An isoleucine on a helix, with a leucine one turn away and arginines to either side, marks the site on this target, a DUF4388 domain-containing protein. The binder is an 81-residue minibinder that meets the site with the first and third of its three helices. All structures and outcomes here are model predictions, and none has been measured.

Target sequence: MSAEIKVNDLRLLAIQTRGEITFRARDGRVGVMSEKGILHIPGLNGPPSYNLDDVLARAEEFTLTGADKKARTLARAEMVALLAARAPARAAAPKEEE

Starting binder: SEKLFENLFEVIEWIREMIDPDDEPSKRALRRLRDEIERVRDAGIDDEAEVNRRLYRILDREFDLMDRIRAERAAAEAAAQ

Predicted structure:
């Protein structure tokens, strides 16, 4: 089972590194998190035509392109570890439901 | 969380750049978010985990606002075609 990647943790990473993150699911769907934290489908200027959270939930490859234009590709487990290291307090904050 | 505060203020600035001068509701929502960040900073909360929880909730609202503004822009662009 793939570990959960929260979309807003990915947004924060893109913002902090000033880099674009492309994520690809096995079924070929692609999502992009821009350097300003904007989630979109590559080449589409409107609202997403498919659920990008679902693509993120299934994504197996993450390509990070920093300001220096160098790309590196991370497997899902590597991305999970990177995000956990950057936002540990978020995982420990259960919600009030009452 | 000093870095998290910095990131939240960065997102505030990027959203401000997206807002049309006529979009008063978005401008008010953005100012409210900025004020909330400052109140967390000024509250003197010793529990770092609690500070981060509050900042992440605000950040979620910042991203929600950004998504709404982007959707509004896309709709306006589509209507112009």
């Amino acid at each position: 089972m793939s570990a959960e990647i929260k979309v807003n943790d990915l947004r924060l990473l893109a913002i902090q590194t000033r880099g674009e993150i492309t994520f690809r699911a096995r079924d070929g769907r692609v999502g992009v998190m821009s350097e300003k934290g904007i989630l979109h489908i590559p080449g589409l200027n409107g609202p997403p035509s498919y659920n990008l959270d679902d693509v993120l939930a299934r994504a197996e490859e993450f390509t990070l392109t920093g300001a220096d234009k160098k790309a590196r590709t991370l497997a899902r487990a590597e991305m999970v570890a990177l995000l956990a290291a950057r936002a540990p307090a978020r995982a420990a904050a259960p919600k009030e439901e009452e | 969380s000093e870095k998290l505060f910095e990131n939240l203020f960065e997102v505030i600035e990027w959203i401000r750049e997206m807002i049309d001068p006529d979009d008063e509701p978005s401008k008010r929502a953005l100012r409210r978010l900025r004020d909330e960040i400052e109140r967390v900073r000024d509250a003197g909360i010793d529990d770092e985990a609690e500070v981060n929880r509050r900042l992440y909730r605000i950040l979620d609202r910042e991203f929600d606002l950004m998504d709404r503004i982007r959707a509004e822009r896309a709709a306006a662009e589509a209507a112009a075609q």

Each variant is made from the best design so far and compared with it. Residues belong to the binder unless identified as the target's.

## Variant 1

Problem: On helix 1, Asn7 rests against target Leu12 and Gln16, hydrogen-bonding to the latter, and Trp14 covers target Ile15 and Lys36. Ala49 on helix 3 has no stable contact. What follows from Asn7 to Thr, Trp14 to Ile and Ala49 to His?

Solution: The trio is predicted to improve binding and is kept. Thr7 retains the bond to target Gln16, Ile14 touches target Lys36, and His49 grazes target Ala89. Val11 now reaches target Ile15, perhaps because removing the bulky tryptophan lets the helix settle, though no edit can be credited alone.

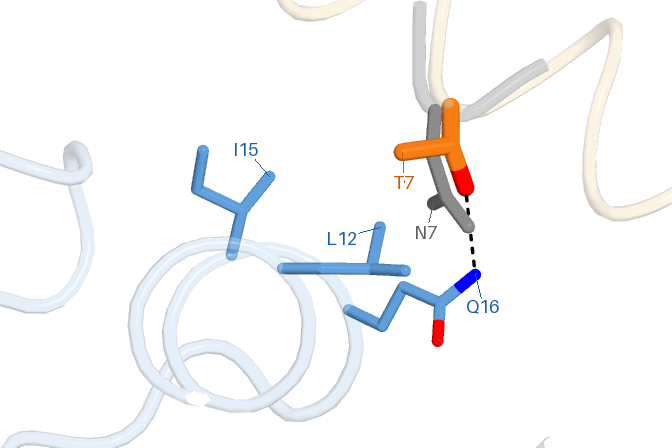
Asn7 to Thr, with the old side chain gray, the new one orange, and target Leu12, Ile15 and Gln16 blue. In every panel, a dashed line is a polar contact in that particular model; only those that persist from model to model count as bonds in the text.

## Variant 2

Problem: Glu10 on helix 1 forms a salt bridge with target Arg18. On helix 3, Phe63 lies against target Asn8, Arg11 and Ile15, while Arg70 touches target Ile38 and bonds to the backbone of target Leu39. How do Glu10 to Arg, Phe63 to Leu and Arg70 to Leu fare?

Solution: They score far below the best design so far, with no reliable placement on the target. Three contacts change at once, so the cause is unresolved.

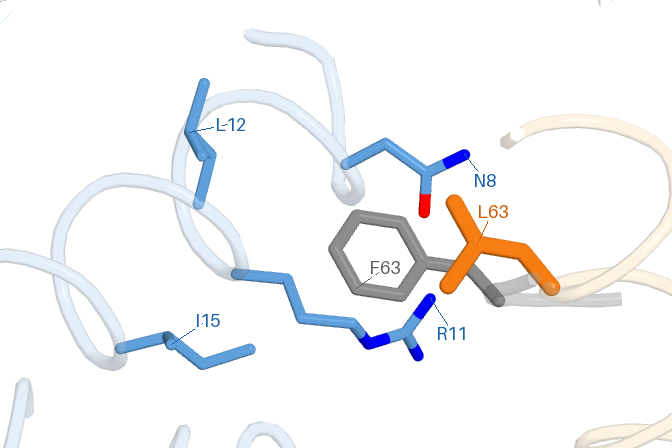
Phe63 to Leu, overlaid on the earlier pose beside target Asn8, Arg11, Leu12 and Ile15.

## Variant 3

Problem: Glu10 pairs with target Arg18, while His49 and Asn52 on helix 3 only brush target Ala89. What about Glu10 to Ala, His49 to Tyr and Asn52 to Leu?

Solution: This set is predicted to impair binding severely, and its pose is uncertain. It may give up a salt bridge without gaining anything in return.

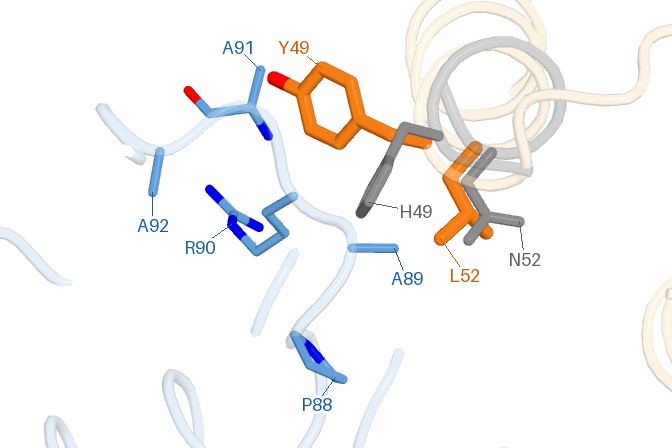
His49 to Tyr and Asn52 to Leu, overlaid on the earlier pose near target Pro88, Ala89 and Arg90.

## Variant 4

Problem: Lys3, in a loop, sits near the similarly charged target Arg86. Glu17 on helix 1 skims target Lys36, His49 skims target Ala89, and Asp67 on helix 3 forms a salt bridge with target Arg11. What happens with Lys3 to Arg, Glu17 to Arg, His49 to Arg and Asp67 to Leu?

Solution: The variant scores far below the best design so far and cannot be placed with confidence. Added positive charge plausibly suits this basic surface poorly.

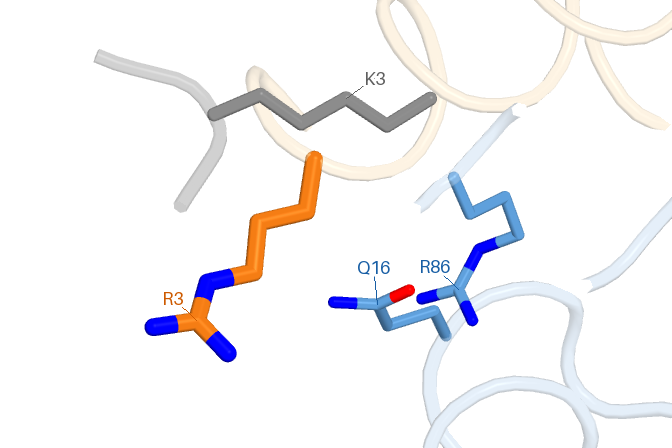
Lys3 to Arg, with target Gln16 and Arg86.

## Variant 5

Problem: Thr7 bonds to target Gln16, Ile14 touches target Lys36, Tyr56 on helix 3 leans on target Arg90, and Asp67 pairs with target Arg11. Where do Thr7 to Val, Ile14 to Thr, Tyr56 to Met and Asp67 to Ser lead?

Solution: Predicted binding is greatly impaired, and no dependable pose emerges. Valine lacks threonine's hydroxyl and serine lacks aspartate's charge, so lost polar contacts may contribute.

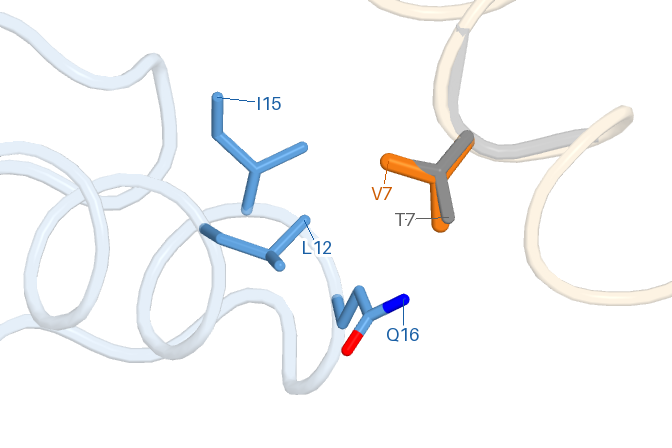
Thr7 to Val, overlaid on the earlier pose beside target Leu12, Ile15 and Gln16.

## Variant 6

Problem: Glu17 grazes target Lys36, Tyr56 meets target Arg90, and Phe63 covers target Asn8, Arg11 and Ile15. What comes of Glu17 to Asp, Tyr56 to Gln and Phe63 to Met?

Solution: Together they score far below the best design so far, leaving the arrangement in doubt. Two flat rings become flexible chains, which may pack less firmly.

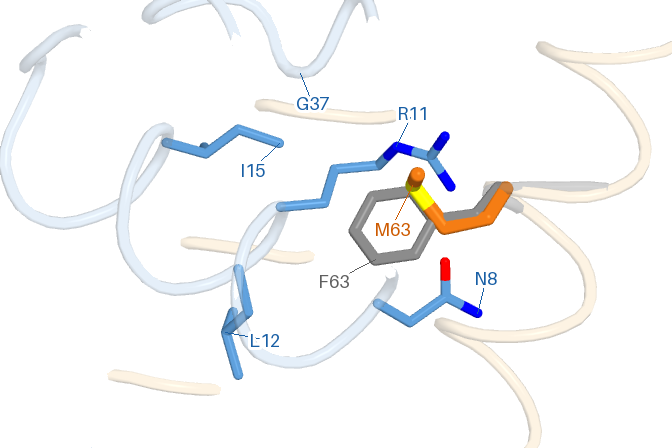
Phe63 to Met, overlaid on the earlier pose near target Asn8, Arg11, Leu12, Ile15 and Gly37.

## Variant 7

Problem: Glu10 holds a salt bridge to target Arg18. What does Glu10 to Arg do alone?

Solution: The edit is predicted to improve binding and is carried forward. Arg10 hydrogen-bonds to the backbone of target Ile15 and lies along target Ile15 and Arg18. These contacts apparently outweigh both the neighbouring positive charges and the loss of Asp60's hydrogen bond to target Asn8. Arginine offers a long packing surface and hydrogen-bond donors as well as a charge.

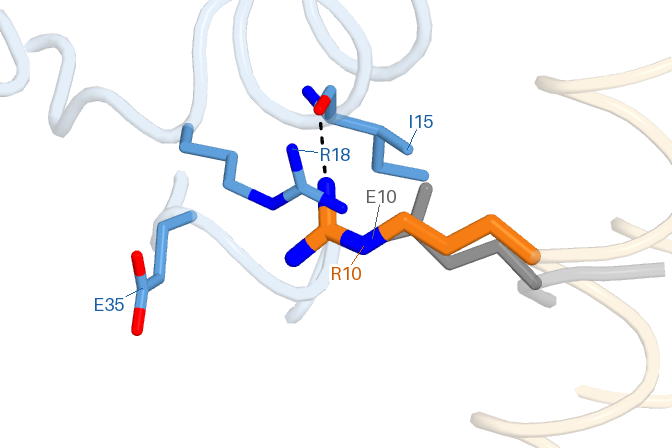
Glu10 to Arg, with target Ile15, Arg18 and Glu35.

## Variant 8

Problem: Thr7 bonds to target Gln16, Val11 touches target Ile15, Asn52 has no lasting contact, and Arg70 engages target Ile38 and Leu39. How do Thr7 to Gln, Val11 to Ile, Asn52 to Leu and Arg70 to Trp compare?

Solution: They score far below the best design so far. Positions 7, 11 and 70 keep their packing, Leu52 finds no partner, and Ala74 gains contact with target Gly46. However, the hydrogen bonds to target Gln16 and Leu39 disappear, which may explain part of the drop.

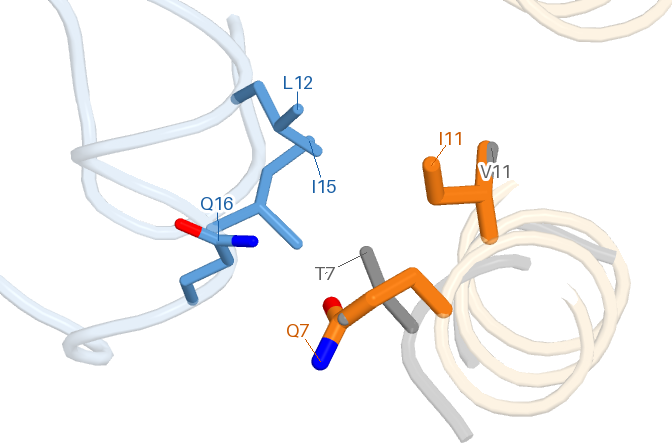
Thr7 to Gln and Val11 to Ile, with target Leu12, Ile15 and Gln16.

## Variant 9

Problem: Ile14 touches target Lys36, Leu59 meets target Leu12, Asp60 pairs with target Arg90, and Phe63 covers target Asn8, Arg11 and Ile15. What results from Ile14 to Val, Leu59 to Val, Asp60 to Gln and Phe63 to Tyr?

Solution: The edits are predicted to impair binding sharply, with no trustworthy pose. Shorter hydrophobic side chains and a missing salt bridge could both loosen the fit.

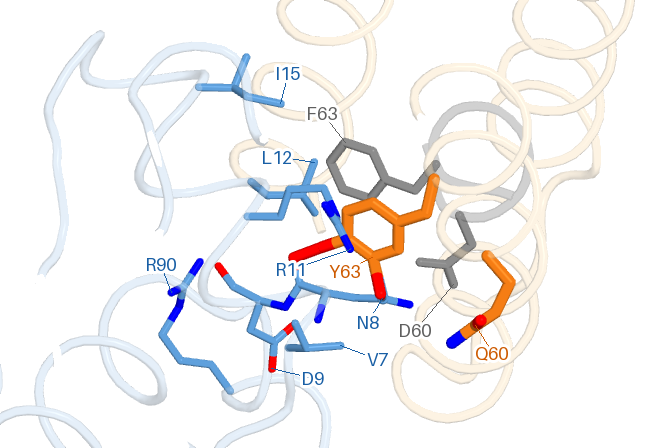
Phe63 to Tyr and Asp60 to Gln, near target Asn8, Arg11, Leu12, Ile15 and Arg90.

## Variant 10

Problem: Along helix 3, Tyr56 meets target Arg90, Phe63 sits on the target's helix, and Asp67 pairs with target Arg11. What is the effect of Tyr56 to Asp, Phe63 to Ile and Asp67 to Met?

Solution: The result scores far below the best design so far, and its placement is unclear. Losing two rings and a salt bridge probably strips this helix of much of its contact.

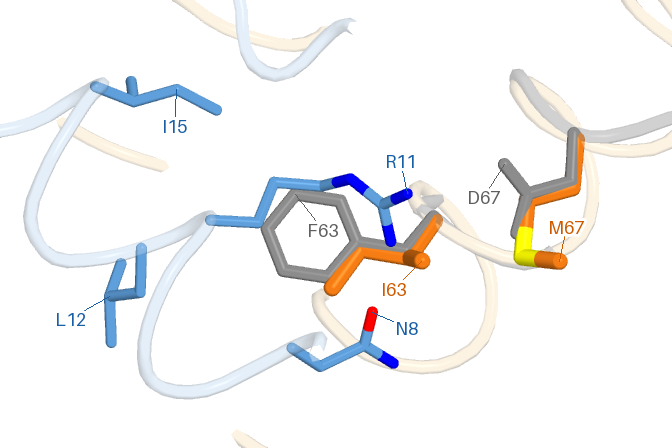
Phe63 to Ile and Asp67 to Met, overlaid on the earlier pose beside target Asn8, Arg11, Leu12 and Ile15.

## Variant 11

Problem: Phe63 spans target Asn8, Arg11 and Ile15. What if the only edit is Phe63 to Met?

Solution: That alone is predicted to impair binding greatly, and no convincing pose remains. Methionine is also hydrophobic, so the ring's breadth and rigidity seem to be what this patch favors.

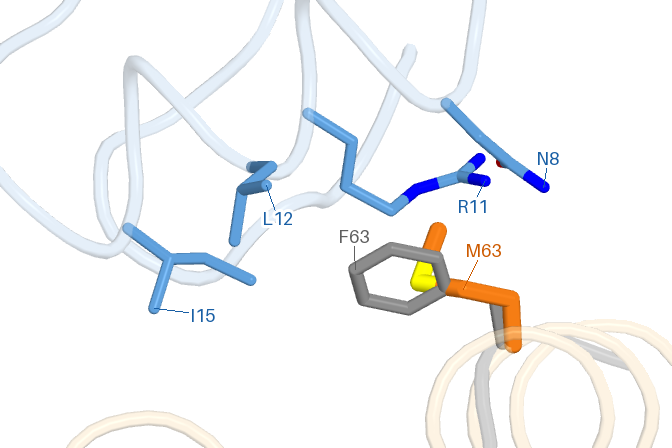
Phe63 to Met, overlaid on the earlier pose beside target Asn8, Arg11, Leu12 and Ile15.

## Variant 12

Problem: Asn52 has no regular partner, Leu59 rests on target Leu12, and Phe63 contacts target Asn8, Arg11 and Ile15. How does the design respond to Asn52 to Thr, Leu59 to Ile and Phe63 to Tyr?

Solution: It scores below the best design so far. Tyr63 keeps the ring's contacts and Thr52 reaches target Ala89, but Ile59 hardly meets target Leu12. Retaining a ring may limit the damage, while the added hydroxyl or looser packing at 59 could explain the loss.

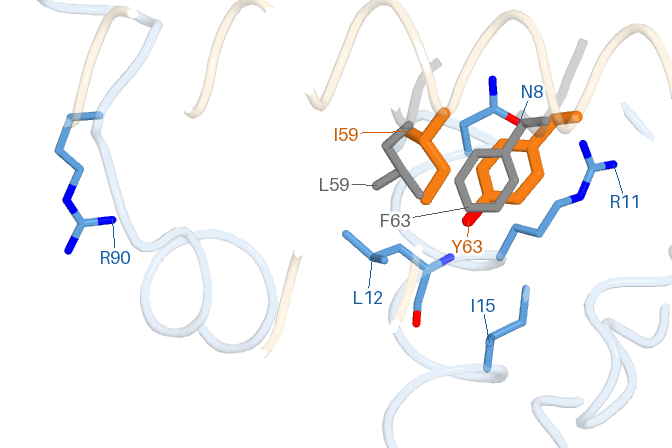
Phe63 to Tyr and Leu59 to Ile, with target Asn8, Arg11, Leu12, Ile15 and Arg90.

## Variant 13

Problem: Tyr56 touches target Arg90, Leu59 touches target Leu12, and Arg70 engages target Ile38 and Leu39. What do Tyr56 to Pro, Leu59 to Ile and Arg70 to Met bring?

Solution: Modelled binding is badly impaired, and the binder has no settled position. Proline cannot donate a backbone hydrogen bond and may distort helix 3, although its effect is not isolated.

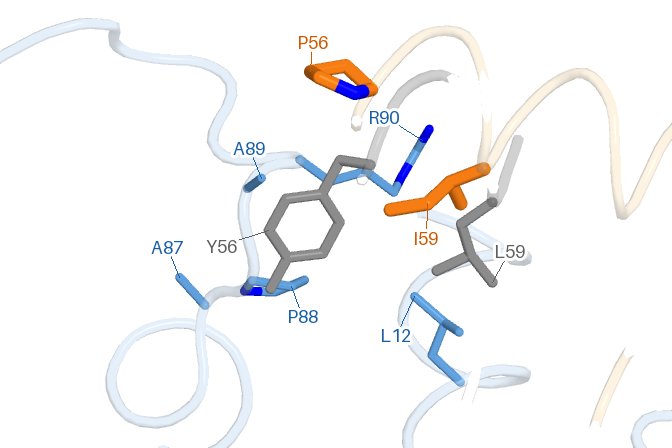
Tyr56 to Pro and Leu59 to Ile, near target Leu12, Ala89 and Arg90.

## Variant 14

Problem: Arg10 and Arg70 bond to the target's backbone at Ile15 and Leu39 respectively, while Asn52 lacks a stable contact. What follows from Arg10 to Lys, Asn52 to Leu and Arg70 to Tyr?

Solution: This combination scores far below the best design so far and yields no reliable pose. Lysine keeps the charge at 10 but lacks arginine's flat, branched tip, which is one possible cause.

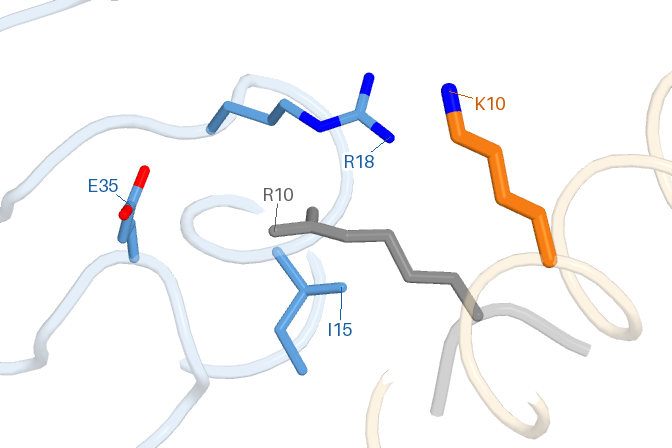
Arg10 to Lys, overlaid on the earlier pose beside target Ile15, Arg18 and Glu35.

## Variant 15

Problem: Arg10 lies along target Ile15 and Arg18, Glu17 now forms a salt bridge with target Lys36, and Phe63 covers the target's helix. How do Arg10 to His, Glu17 to Asp and Phe63 to Gln fare?

Solution: They are predicted to impair binding heavily, and the pose is doubtful. Given variant 11, losing the ring could suffice, though the shorter side chains at 10 and 17 may also miss their partners.

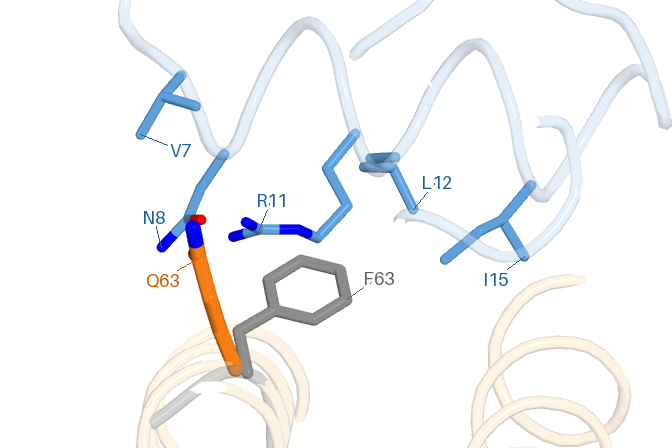
Phe63 to Gln, overlaid on the earlier pose near target Asn8, Arg11, Leu12 and Ile15.

## Variant 16

Problem: Lys3 sits near target Arg86, and Arg70 engages target Ile38 and Leu39. Arg39 on helix 2 and Asp64 on helix 3 have no consistent target contact. What happens with Lys3 to Asn, Arg39 to Ala, Asp64 to Ala and Arg70 to Leu?

Solution: The variant scores above the best design so far, and all four edits stay. Asn3 and both alanines make no stable contact, Leu70 only brushes target Ile38, and Ile14 gains packing against target Ile15. Less positive charge may ease repulsion from this basic site, including target Arg86, but no single edit earns the credit.

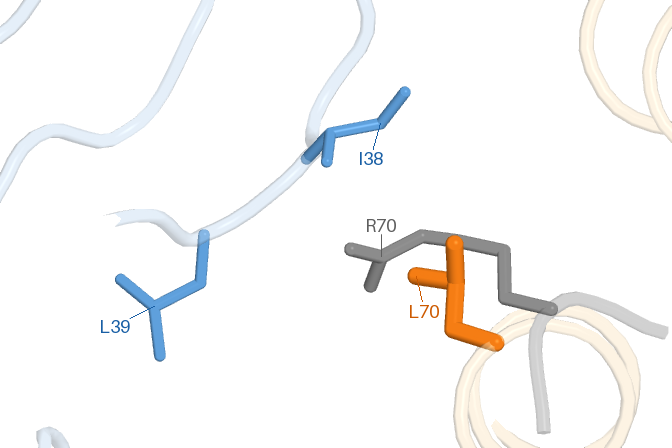
Arg70 to Leu, with target Ile38 and Leu39.

## Variant 17

Problem: Glu2, in a loop, has no fixed target partner. Arg10 now bonds to the backbones of target Ile15 and Glu35, Glu17 pairs with target Lys36, and Ala74 on helix 3 touches target Pro47. What about Glu2 to Leu, Arg10 to Lys, Glu17 to Gln and Ala74 to Thr?

Solution: Predicted binding is strongly impaired, with no clear placement. Lysine may be unable to bridge both backbone sites, and neutral glutamine cannot keep the salt bridge.

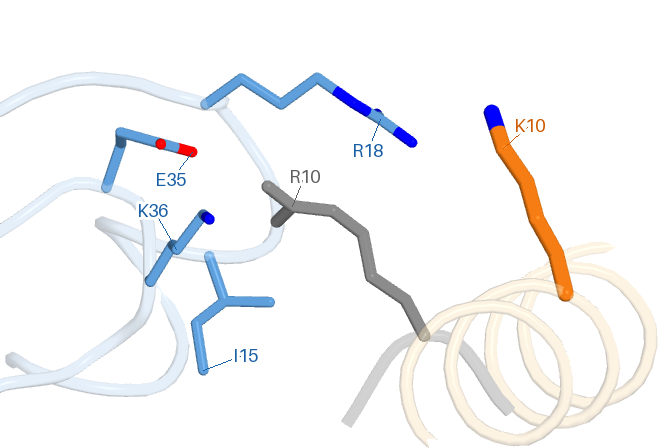
Arg10 to Lys, overlaid on the earlier pose beside target Ile15, Arg18, Glu35 and Lys36.

## Variant 18

Problem: Phe63 now contacts target Leu12 as well as target Asn8, Arg11 and Ile15. What does Phe63 to Met do in this setting?

Solution: It scores far below the best design so far. Met63 keeps the other contacts but misses target Ile15. Val11 loses that residue too, and Thr7 loses its bond to target Gln16. New packing of Met66 against target Arg11 and a bond from Asp67 to target Asn8 evidently do not compensate. The ring may help seat both helices.

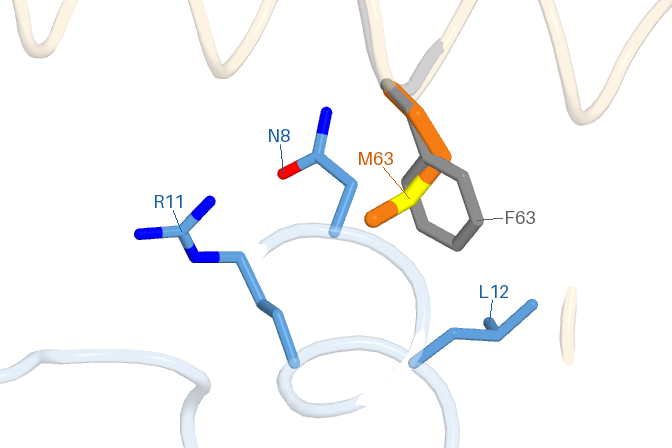
Phe63 to Met, with the old binder overlaid on the new pose beside target Asn8, Arg11 and Leu12.

## Variant 19

Problem: Ser26 on helix 2 and Asn52 have no lasting target contact, while Met66 on helix 3 skims target Arg11, Lys36 and Gly37. Where do Ser26 to Glu, Asn52 to Gly and Met66 to Leu lead?

Solution: They are predicted to impair binding severely, and the pose is unresolved. The contacts do not explain this, though glycine might weaken helix 3.

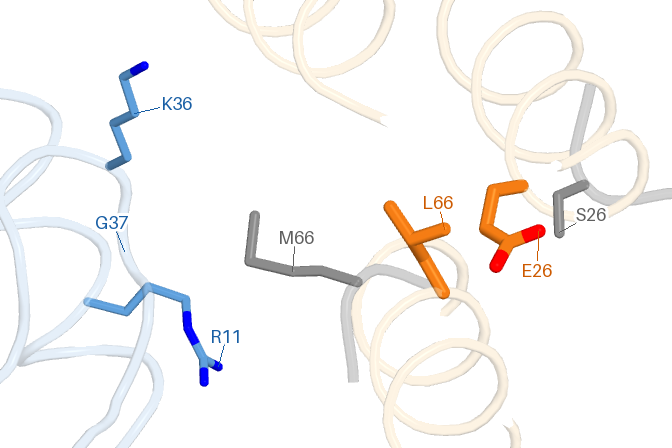
Met66 to Leu and Ser26 to Glu, overlaid on the earlier pose with target Arg11, Lys36 and Gly37.

## What the predictions favor

Variant 16 is the best overall, scoring far above the start with a confidently predicted interface. It carries Asn3, Thr7, Arg10, Ile14, Ala39, His49, Ala64 and Leu70.

Final binder: SENLFETLFRVIEIIREMIDPDDEPSKRALRRLRDEIEAVRDAGIDDEHEVNRRLYRILDREFALMDRILAERAAAEAAAQ

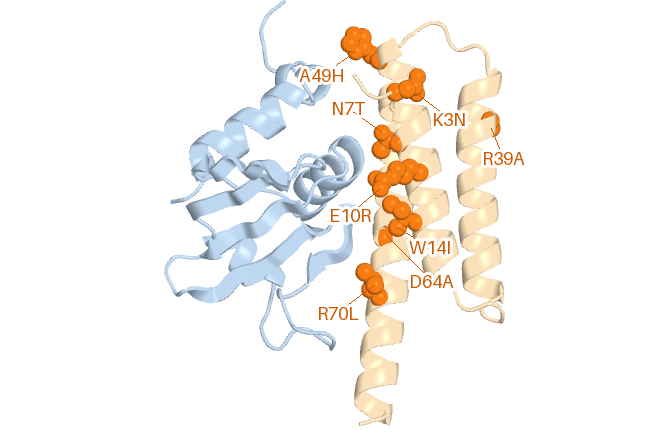
The final complex, with the target pale blue, the binder pale orange and side chains that differ from the start as orange spheres.

The predictions favor a binder that surrounds target Ile15, and single edits support two positions. At 63 they favor phenylalanine: methionine alone scores far below it, and no variant with another replacement comes out ahead. At 10 they favor arginine over glutamate, probably for its packing and its hydrogen bonds to the target's backbone.

The remaining preferences rest on modelled contacts and grouped edits. Hydrophobic Val11 and Ile14 meet target Ile15, Leu59 covers target Leu12, the Tyr56 ring lies against target Arg90, and small Ala74 fits beside target Pro47. Around them, Thr7 hydrogen-bonds to target Gln16, while acidic Glu17 and Asp67 pair with target Lys36 and Arg11. The backbone bond from position 70 appears dispensable.

The predictions argue most clearly against losing the ring at 63. More tentatively, they disfavor removing the acids at 17 and 67, adding positive charge that brings no new contacts, and placing proline or glycine in helix 3.